An isoleucine on a helix of the target, a DUF739 family protein, sits in the middle of this site, with a leucine and a glycine a turn away. Around this small nonpolar patch lies a rim of charged and polar side chains.

Target sequence: MSFDYSKLLGRIIEKYGSQQEFAKAMSLSEKILSEKLNSKAYWKQKDIDKAVELLDIDREKIGIYFFNKKVQKV

Starting nanobody: QVQLQESGGGLVQAGGSLRLSCTASGRTLSGYHMGWFRQAPGKEREFVATVTASGGKTDYADSVKGRFTISRDNAKNTVYLQMNSLKPEDTAVYYCAAYNIGPTDGGKGQTYWGQGTQVTVSS

The predicted pose of the binder on its target:
Amino acid sequence: MSFDYSKLLGRIIEKYGSQQEFAKAMSLSEKILSEKLNSKAYWKQKDIDKAVELLDIDREKIGIYFFNKKVQKV
Amino acid sequence: QVQLQESGGGLVQAGGSLRLSCTASGRTLSGYHMGWFRQAPGKEREFVATVTASGGKTDYADSVKGRFTISRDNAKNTVYLQMNSLKPEDTAVYYCAAYNIGPTDGGKGQTYWGQGTQVTVSS
Repeated sequence: MSFDYSKLLGRIIEKYGSQQEFAKAMSLSEKILSEKLNSKAYWKQKDIDKAVELLDIDREKIGIYFFNKKVQKV
Repeated sequence: QVQLQESGGGLVQAGGSLRLSCTASGRTLSGYHMGWFRQAPGKEREFVATVTASGGKTDYADSVKGRFTISRDNAKNTVYLQMNSLKPEDTAVYYCAAYNIGPTDGGKGQTYWGQGTQVTVSS
């Protein structure tokens, strides 16, 4: 199952200017952040909670940032 | 490696329109999400509009929805922001950005910013 993180990436760029700066704030390597954004690593509940706080995301909008399902057509 | 250049800013009266352009040089923007962001004096940078790398999805801040339209022309390596029904609160420096998610093998996500173009909306 893959999620579309394009809106989350846009919020990261808005608030932090780059993935590198956001990775530093999250205490994640850029590699791990990239894997999460590519759906190759899971977002733990604690990671989502920290990201939401750092990015000032309303709790009712968590779904559109973290649970926007990719549609894969074969 | 990619340089983004905004143009089309200026002074306009409330209710007026402007069209911003952002042209990339050096490399094609194929594969990048493109976005417009703005920053007014004393405020944090604010998302305005984005279009996905595929060009199939757009998104807008609630404050500009219905008034602003983002589009991209991949043949010209350019993204546009059509701004209609402008309001004084739209006054800001507008920045174009190109960004992607890095490859899954540990490569870096890239983000490029333009230098900004001033938009001033007088009442």

Numbering is sequential along each chain and follows no antibody scheme. Every structure and outcome here is a prediction model's reading of the interface, and none is a laboratory measurement.

At the start, the binder's framework residues F37 and W113 meet target I13, joined by Y99 and T111 from CDR3. Binder R45 and F47 hydrogen-bond with target E14, while binder E44 and D59 form salt bridges with target K15 and K7. The rest of CDR3 reaches toward the target's Q19, E30, L37, N38 and K40. Each step makes substitutions in the incumbent, the best binder design so far.

Step 1 is T104D/K108R, in CDR3, where T104 rests against target N38 and K40 and K108 against target E30. Relative to the incumbent, the pair makes an equivalent predicted binder. D104 keeps the threonine's neighbours, and R108 adds a salt bridge to E30. Charge pairs on an exposed rim compete with water, which may be why this one brings no gain.

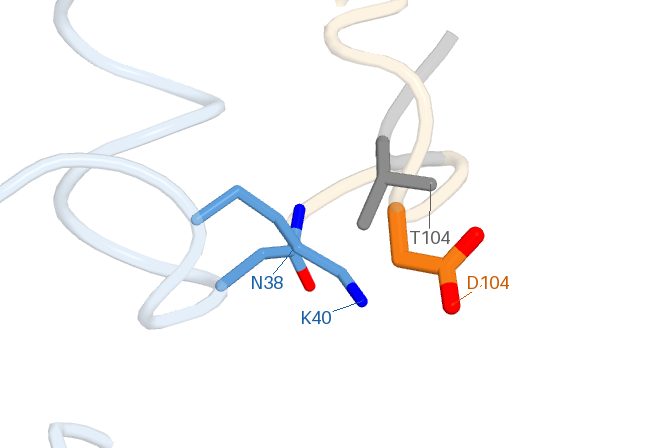
T104D beside target N38 and K40, with the old side chain gray, the new one orange and target residues blue. Throughout, dashed lines are the polar contacts of just the one model drawn; the discussion ignores those that don't recur across predictions.

Step 2 is T52N, at a CDR2 threonine that only grazes target S6. Against the incumbent, it is predicted to leave binding essentially unchanged. N52 finds no lasting partner, so the position appears peripheral.

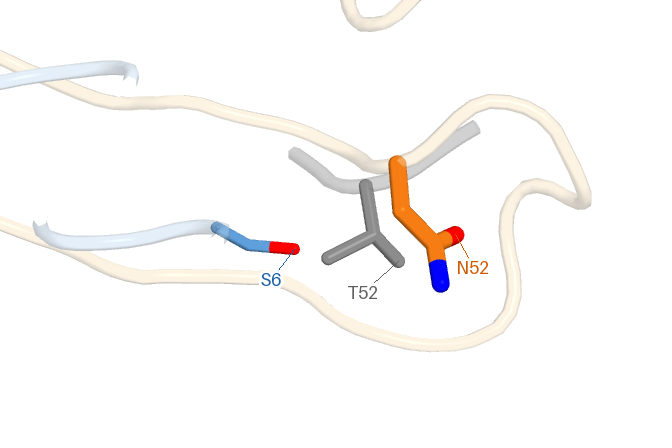
T52N near target S6.

Step 3 takes K108R alone, replacing the lysine that lies against target E30. It probably binds about as well as the incumbent, going by the prediction. The arginine bridges to E30 and hydrogen-bonds to target Q20, again without benefit. Read alongside step 1, this suggests that T104D is also roughly neutral there.

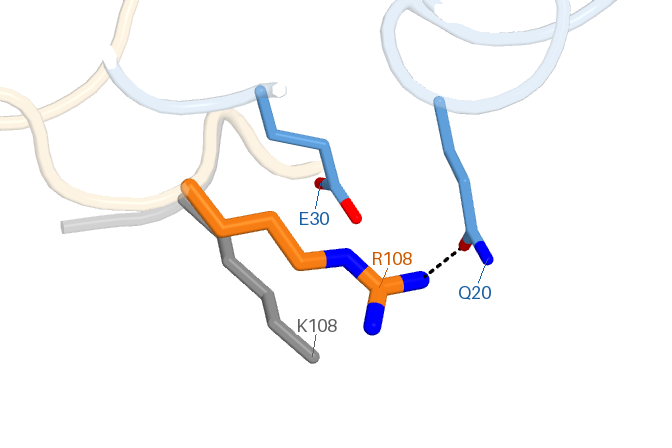
K108R with target Q20 and E30.

Step 4 is Y99F/N100Y/T104P/K108G. Y99 covers target L9, G10 and I13, N100 has a backbone hydrogen bond to Q19, T104 meets N38 and K40, and K108 meets E30. Together the substitutions make a poorer predicted binder. F99 keeps L9 and I13, and Y100 keeps the Q19 bond, but P104 comes away from the target, G108 hardly reaches E30, and binder G102 loses its bond to N38. A new proline and glycine may reshape the loop, though no single substitution can be blamed.

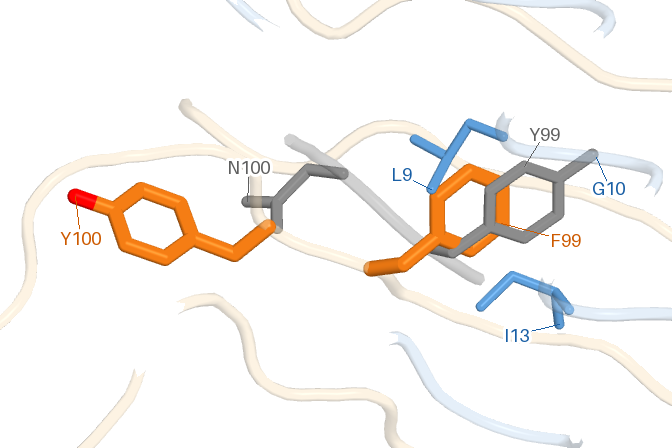
Y99F and N100Y with target L9, G10 and I13.

Step 5 is T52S/I101Q/T104N/G109H. I101 nestles among target L9, L37 and N38, T104 meets N38 and K40, and T52 and G109 just brush S6 and Q19 respectively. The set is predicted to leave binding about where it was. Q101 keeps L9, gives up L37 and makes a backbone hydrogen bond to N38, while the other new residues have no stable contact. Position 101 evidently can be polar, and the contacts at 104 look dispensable.

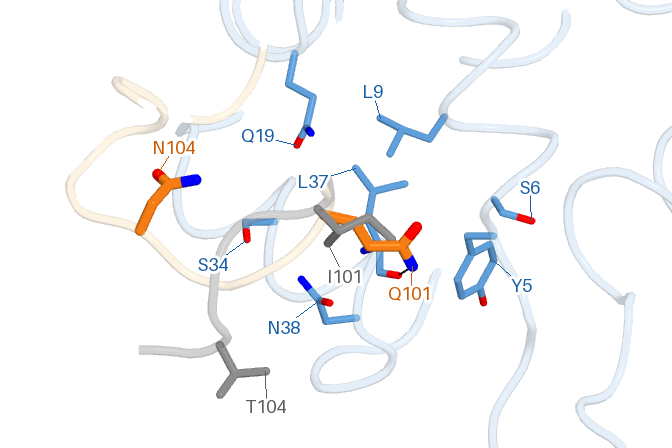
I101Q and T104N with target residues including L9, L37 and N38.

Step 6 is N100L/T104Y, replacing the asparagine bonded to target Q19 and the threonine beside N38 and K40. The model suggests it probably binds worse than the incumbent. L100 retains the backbone bond, but Y104 lies against target K31 instead, and binder Y99 loses target G10. Contacts change as far away as CDR1 and CDR2, so accommodating the large ring may shift the whole binder.

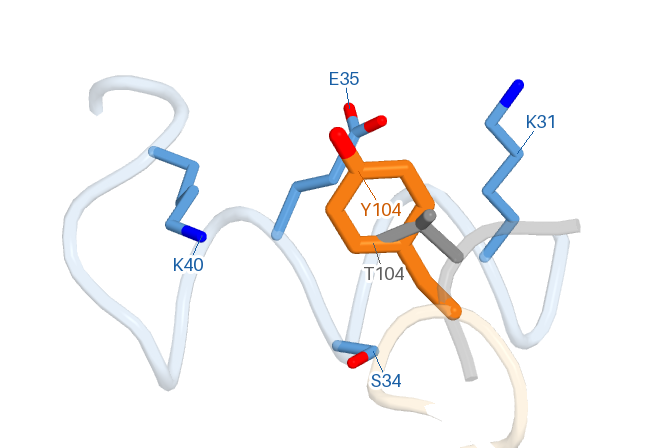
T104Y with target K31, S34, E35 and K40, the old binder laid onto the new pose.

Step 7 is G102R/T104I/G107P/G109T. G102 hydrogen-bonds through the backbone to target N38, T104 meets N38 and K40, and G107 and G109 skim S34 and Q19 respectively. The result is a poorer predicted binder, although R102 adds contact with S34 and I104 with E35. P107 is clear of the target, and T109 only brushes Q19 and Q20. The contacts do not explain the drop, but replacing so many glycines could strain the loop.

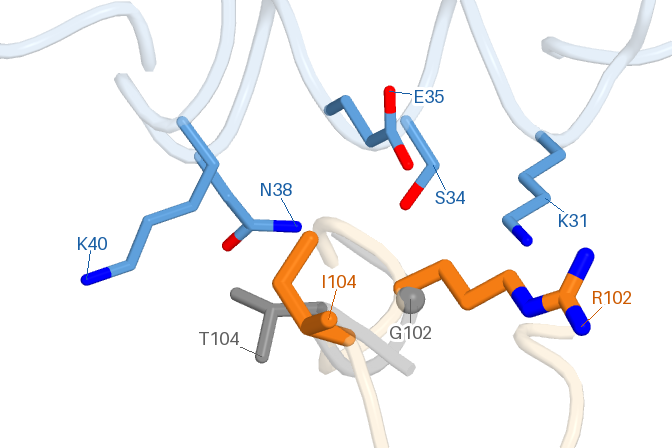
G102R and T104I with target S34, N38, K40 and nearby residues.

Step 8 is N100K/G107R, at the asparagine bonded to target Q19 and the glycine near S34. Predicted binding is left much the same. Neither long, basic side chain engages the target appreciably, and binder I101 loses target L9. Binder G102 takes over the backbone bond to Q19 and T104 gains S34 and E35, so the loop seems to trade contacts evenly.

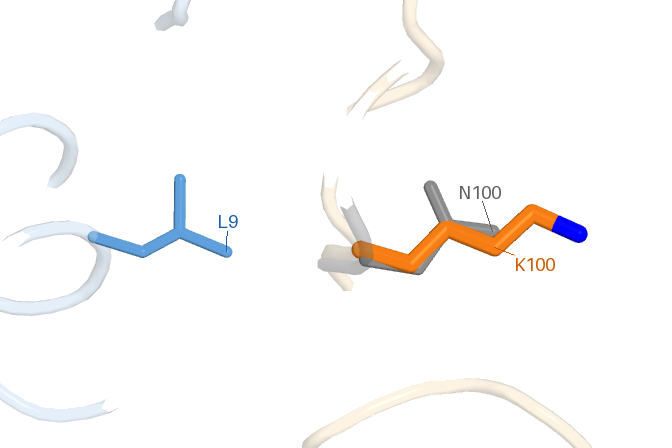
N100K near target L9.

Step 9 is G109S, at the CDR3 glycine that lightly touches target Q19. By the prediction it probably binds better, and it becomes the incumbent. S109 settles against Q19 and hydrogen-bonds to target E30 through both backbone and side chain. The Q19 backbone bond passes from binder N100 to G102, and binder T111 moves from target I13 to S18. A small polar residue plausibly suits this gap. The larger histidine and branched threonine did not engage it this way, though both came with other changes.

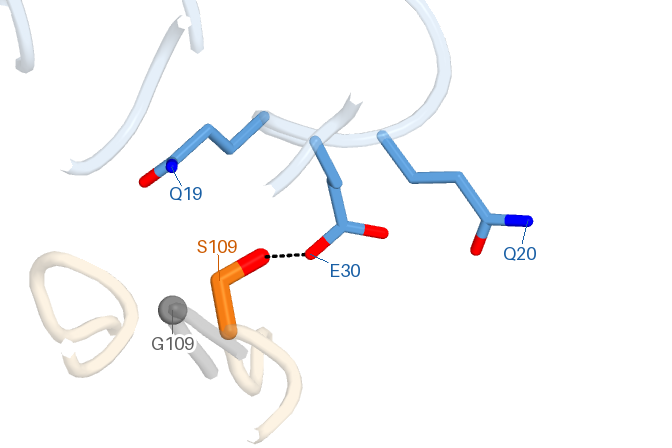
G109S with target Q19, Q20 and E30.

Step 10 is N100F/I101N. In the incumbent, N100 has only faint contact with target L9 and Q19, while I101 sits against L9 and L37. The pair makes a poorer predicted binder. F100 scarcely reaches Q19, N101 exchanges L37 for a backbone bond to N38, and binder G102 loses its bond to Q19. Glutamine made a similar exchange harmlessly in step 5, so the lost Q19 bond or the unused ring may matter more than polarity at 101.

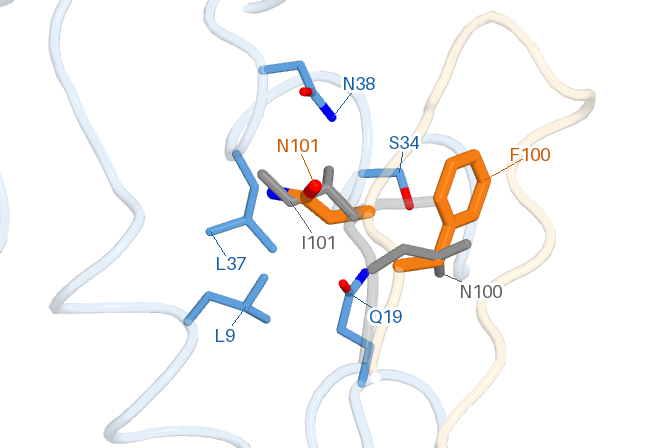
I101N and N100F with target L9, Q19, L37 and N38.

Step 11 is K57N/Y99K/T104Q/T111H. K57 in CDR2 forms a salt bridge with target D4, Y99 covers L9 and I13, T104 meets E35, N38 and K40, and T111 meets S18. This set is predicted to leave a far poorer binder. The model cannot place it reliably, so there are no new contacts to read. Putting a charge on the nonpolar patch is a likely cost, as is removing the D4 bridge, but neither is isolated.

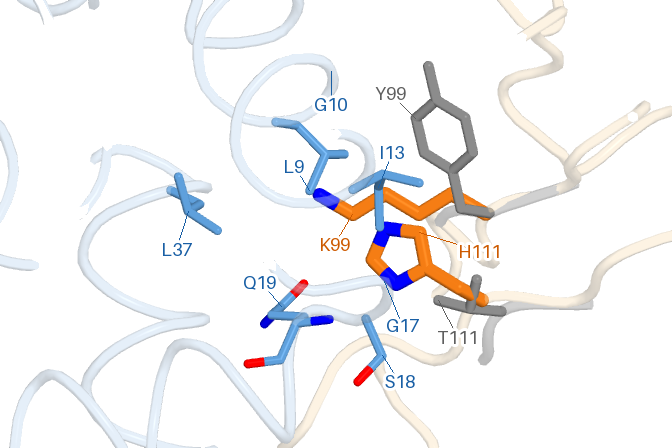
Y99K and T111H with target L9, I13 and S18, the variant laid onto the earlier design's pose.

Step 12 is Y99I alone, replacing the ring over target L9 and I13. According to the model, it probably binds far worse. I99 still touches both residues, but binder G102 loses its bond to target Q19 and T104 loses E35. Hydrophobicity alone therefore seems insufficient. A flat ring may cover the helix and support CDR3 in a way that a short, branched side chain cannot.

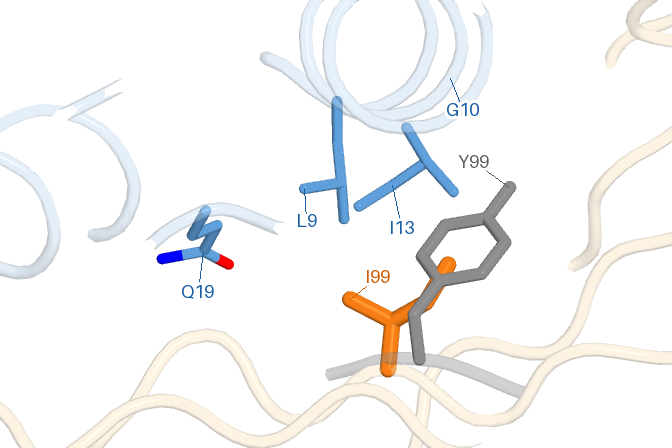
Y99I with target L9, G10, I13 and Q19.

Step 13 is K57R/Y99W/T104D/K108E. K57 pairs with target D4, Y99 lies over L9 and I13, T104 meets E35, N38 and K40, and K108 is just within reach of E30. The combination makes a poorer predicted binder. R57 keeps D4 and adds a hydrogen bond to S6, W99 keeps L9 and I13, and D104 bridges to K40. However, E108 places a negative charge close to target E30. That repulsion is a plausible cause, and the bulk of tryptophan may contribute.

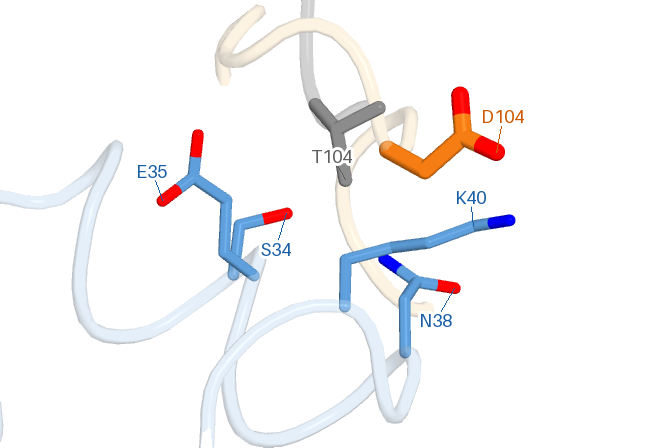
T104D with target S34, E35, N38 and K40.

Step 14 is I101P/P103S, where I101 contacts target L9 and L37 and P103 grazes S34. Against the incumbent, the pair is predicted to give a better binder, and it is carried forward. P101 keeps both leucines and gains backbone hydrogen bonds with Q19 and S34, while S103 stays marginal. Binder T111 regains target I13, although G102 loses its Q19 bond and S109 its side-chain bond to E30. Moving the proline may position the backbone better at 101, but the two substitutions share the credit.

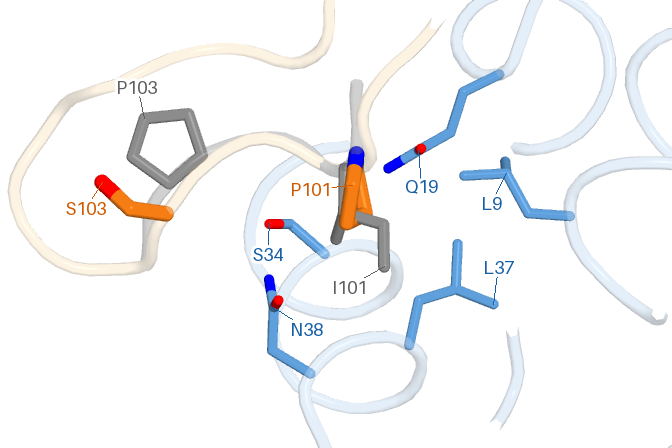
I101P and P103S with target L9, Q19, S34, L37 and N38.

Step 15 is D59E/Y99M/P101T/T111L. D59 bridges to target K7, Y99 covers L9, G10 and I13, P101 meets L9, L37, Q19 and S34, and T111 touches I13 and S18. The prediction is that this probably binds far worse. T101 adds hydrogen bonds to N38, but E59 no longer forms the K7 bridge, M99 loses G10 and L111 loses S18. Binder F37 and R45 also let go of target E14, and K57 loses its bridge to D4. Removing the ring and lengthening the acid may together unseat the binder.

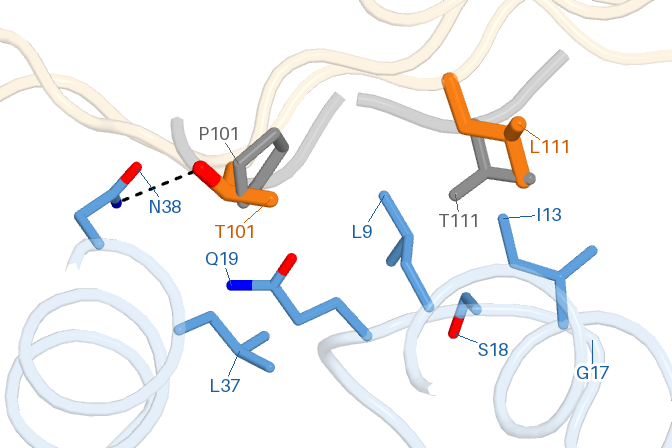
P101T and T111L with target L9, I13, S18, Q19 and N38.

Step 16 is G55D/K57R/Y99F/P101T. G55 has no regular contact, K57 pairs with target D4, Y99 covers L9, G10 and I13, and P101 meets L9, L37, Q19 and S34. The set makes a better predicted binder and becomes the incumbent. R57 keeps D4 and bonds to S6, F99 holds L9 and I13, and binder H33 gains L9. T101 loses L37 but keeps its backbone bonds and adds a hydrogen bond to N38, which binder G102 releases. D55 stays off the target. The added polar bonds around a preserved ring may explain the gain, yet R57, F99 and T101 have each appeared in poorer designs, so the credit belongs to the combination.

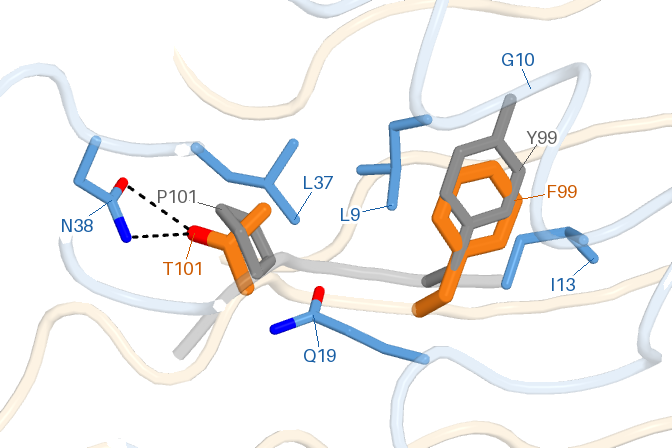
P101T and Y99F with target L9, I13, Q19 and N38.

This design is the best overall. It carries G55D/K57R/Y99F/I101T/P103S/G109S relative to the start, has a confidently modelled interface, and is predicted to bind far better than the starting nanobody.

Final sequence: QVQLQESGGGLVQAGGSLRLSCTASGRTLSGYHMGWFRQAPGKEREFVATVTASDGRTDYADSVKGRFTISRDNAKNTVYLQMNSLKPEDTAVYYCAAFNTGSTDGGKSQTYWGQGTQVTVSS

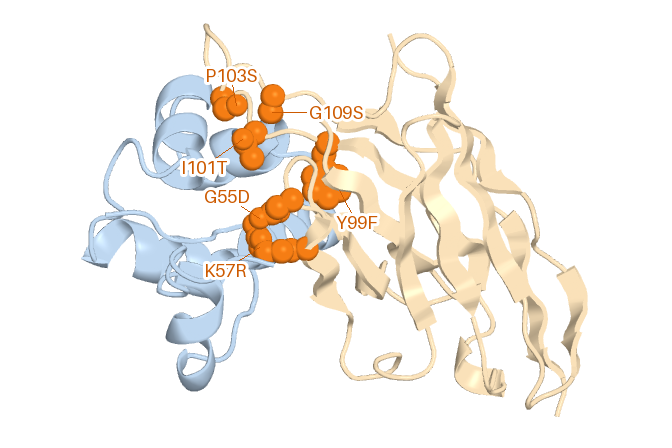
The final complex, with the target pale blue, the binder pale orange and side chains that differ from the start as orange spheres.

The predictions favor a tyrosine or phenylalanine at binder position 99, over target L9 and I13, with framework F37 and W113 completing the cover of I13. Binder E44, R45 and F47 hold target K15 and E14 in the best design, though no substitution tests them. In CDR2, the favored arrangement is a basic residue at 57 for target D4 and aspartate at 59 for K7. In CDR3, it is a compact proline or threonine at 101, with its backbone bonded to target Q19 and S34, and serine at 109 against Q19.

The predictions weigh most heavily against a nonaromatic residue at 99. With less certainty, since these substitutions come in groups, they disfavor an acid at 108 beside target E30, large hydrophobic residues at 100 or 104, and replacing several CDR3 glycines at once. Extra rim contacts, such as those of arginine at 108, bring no predicted gain by themselves.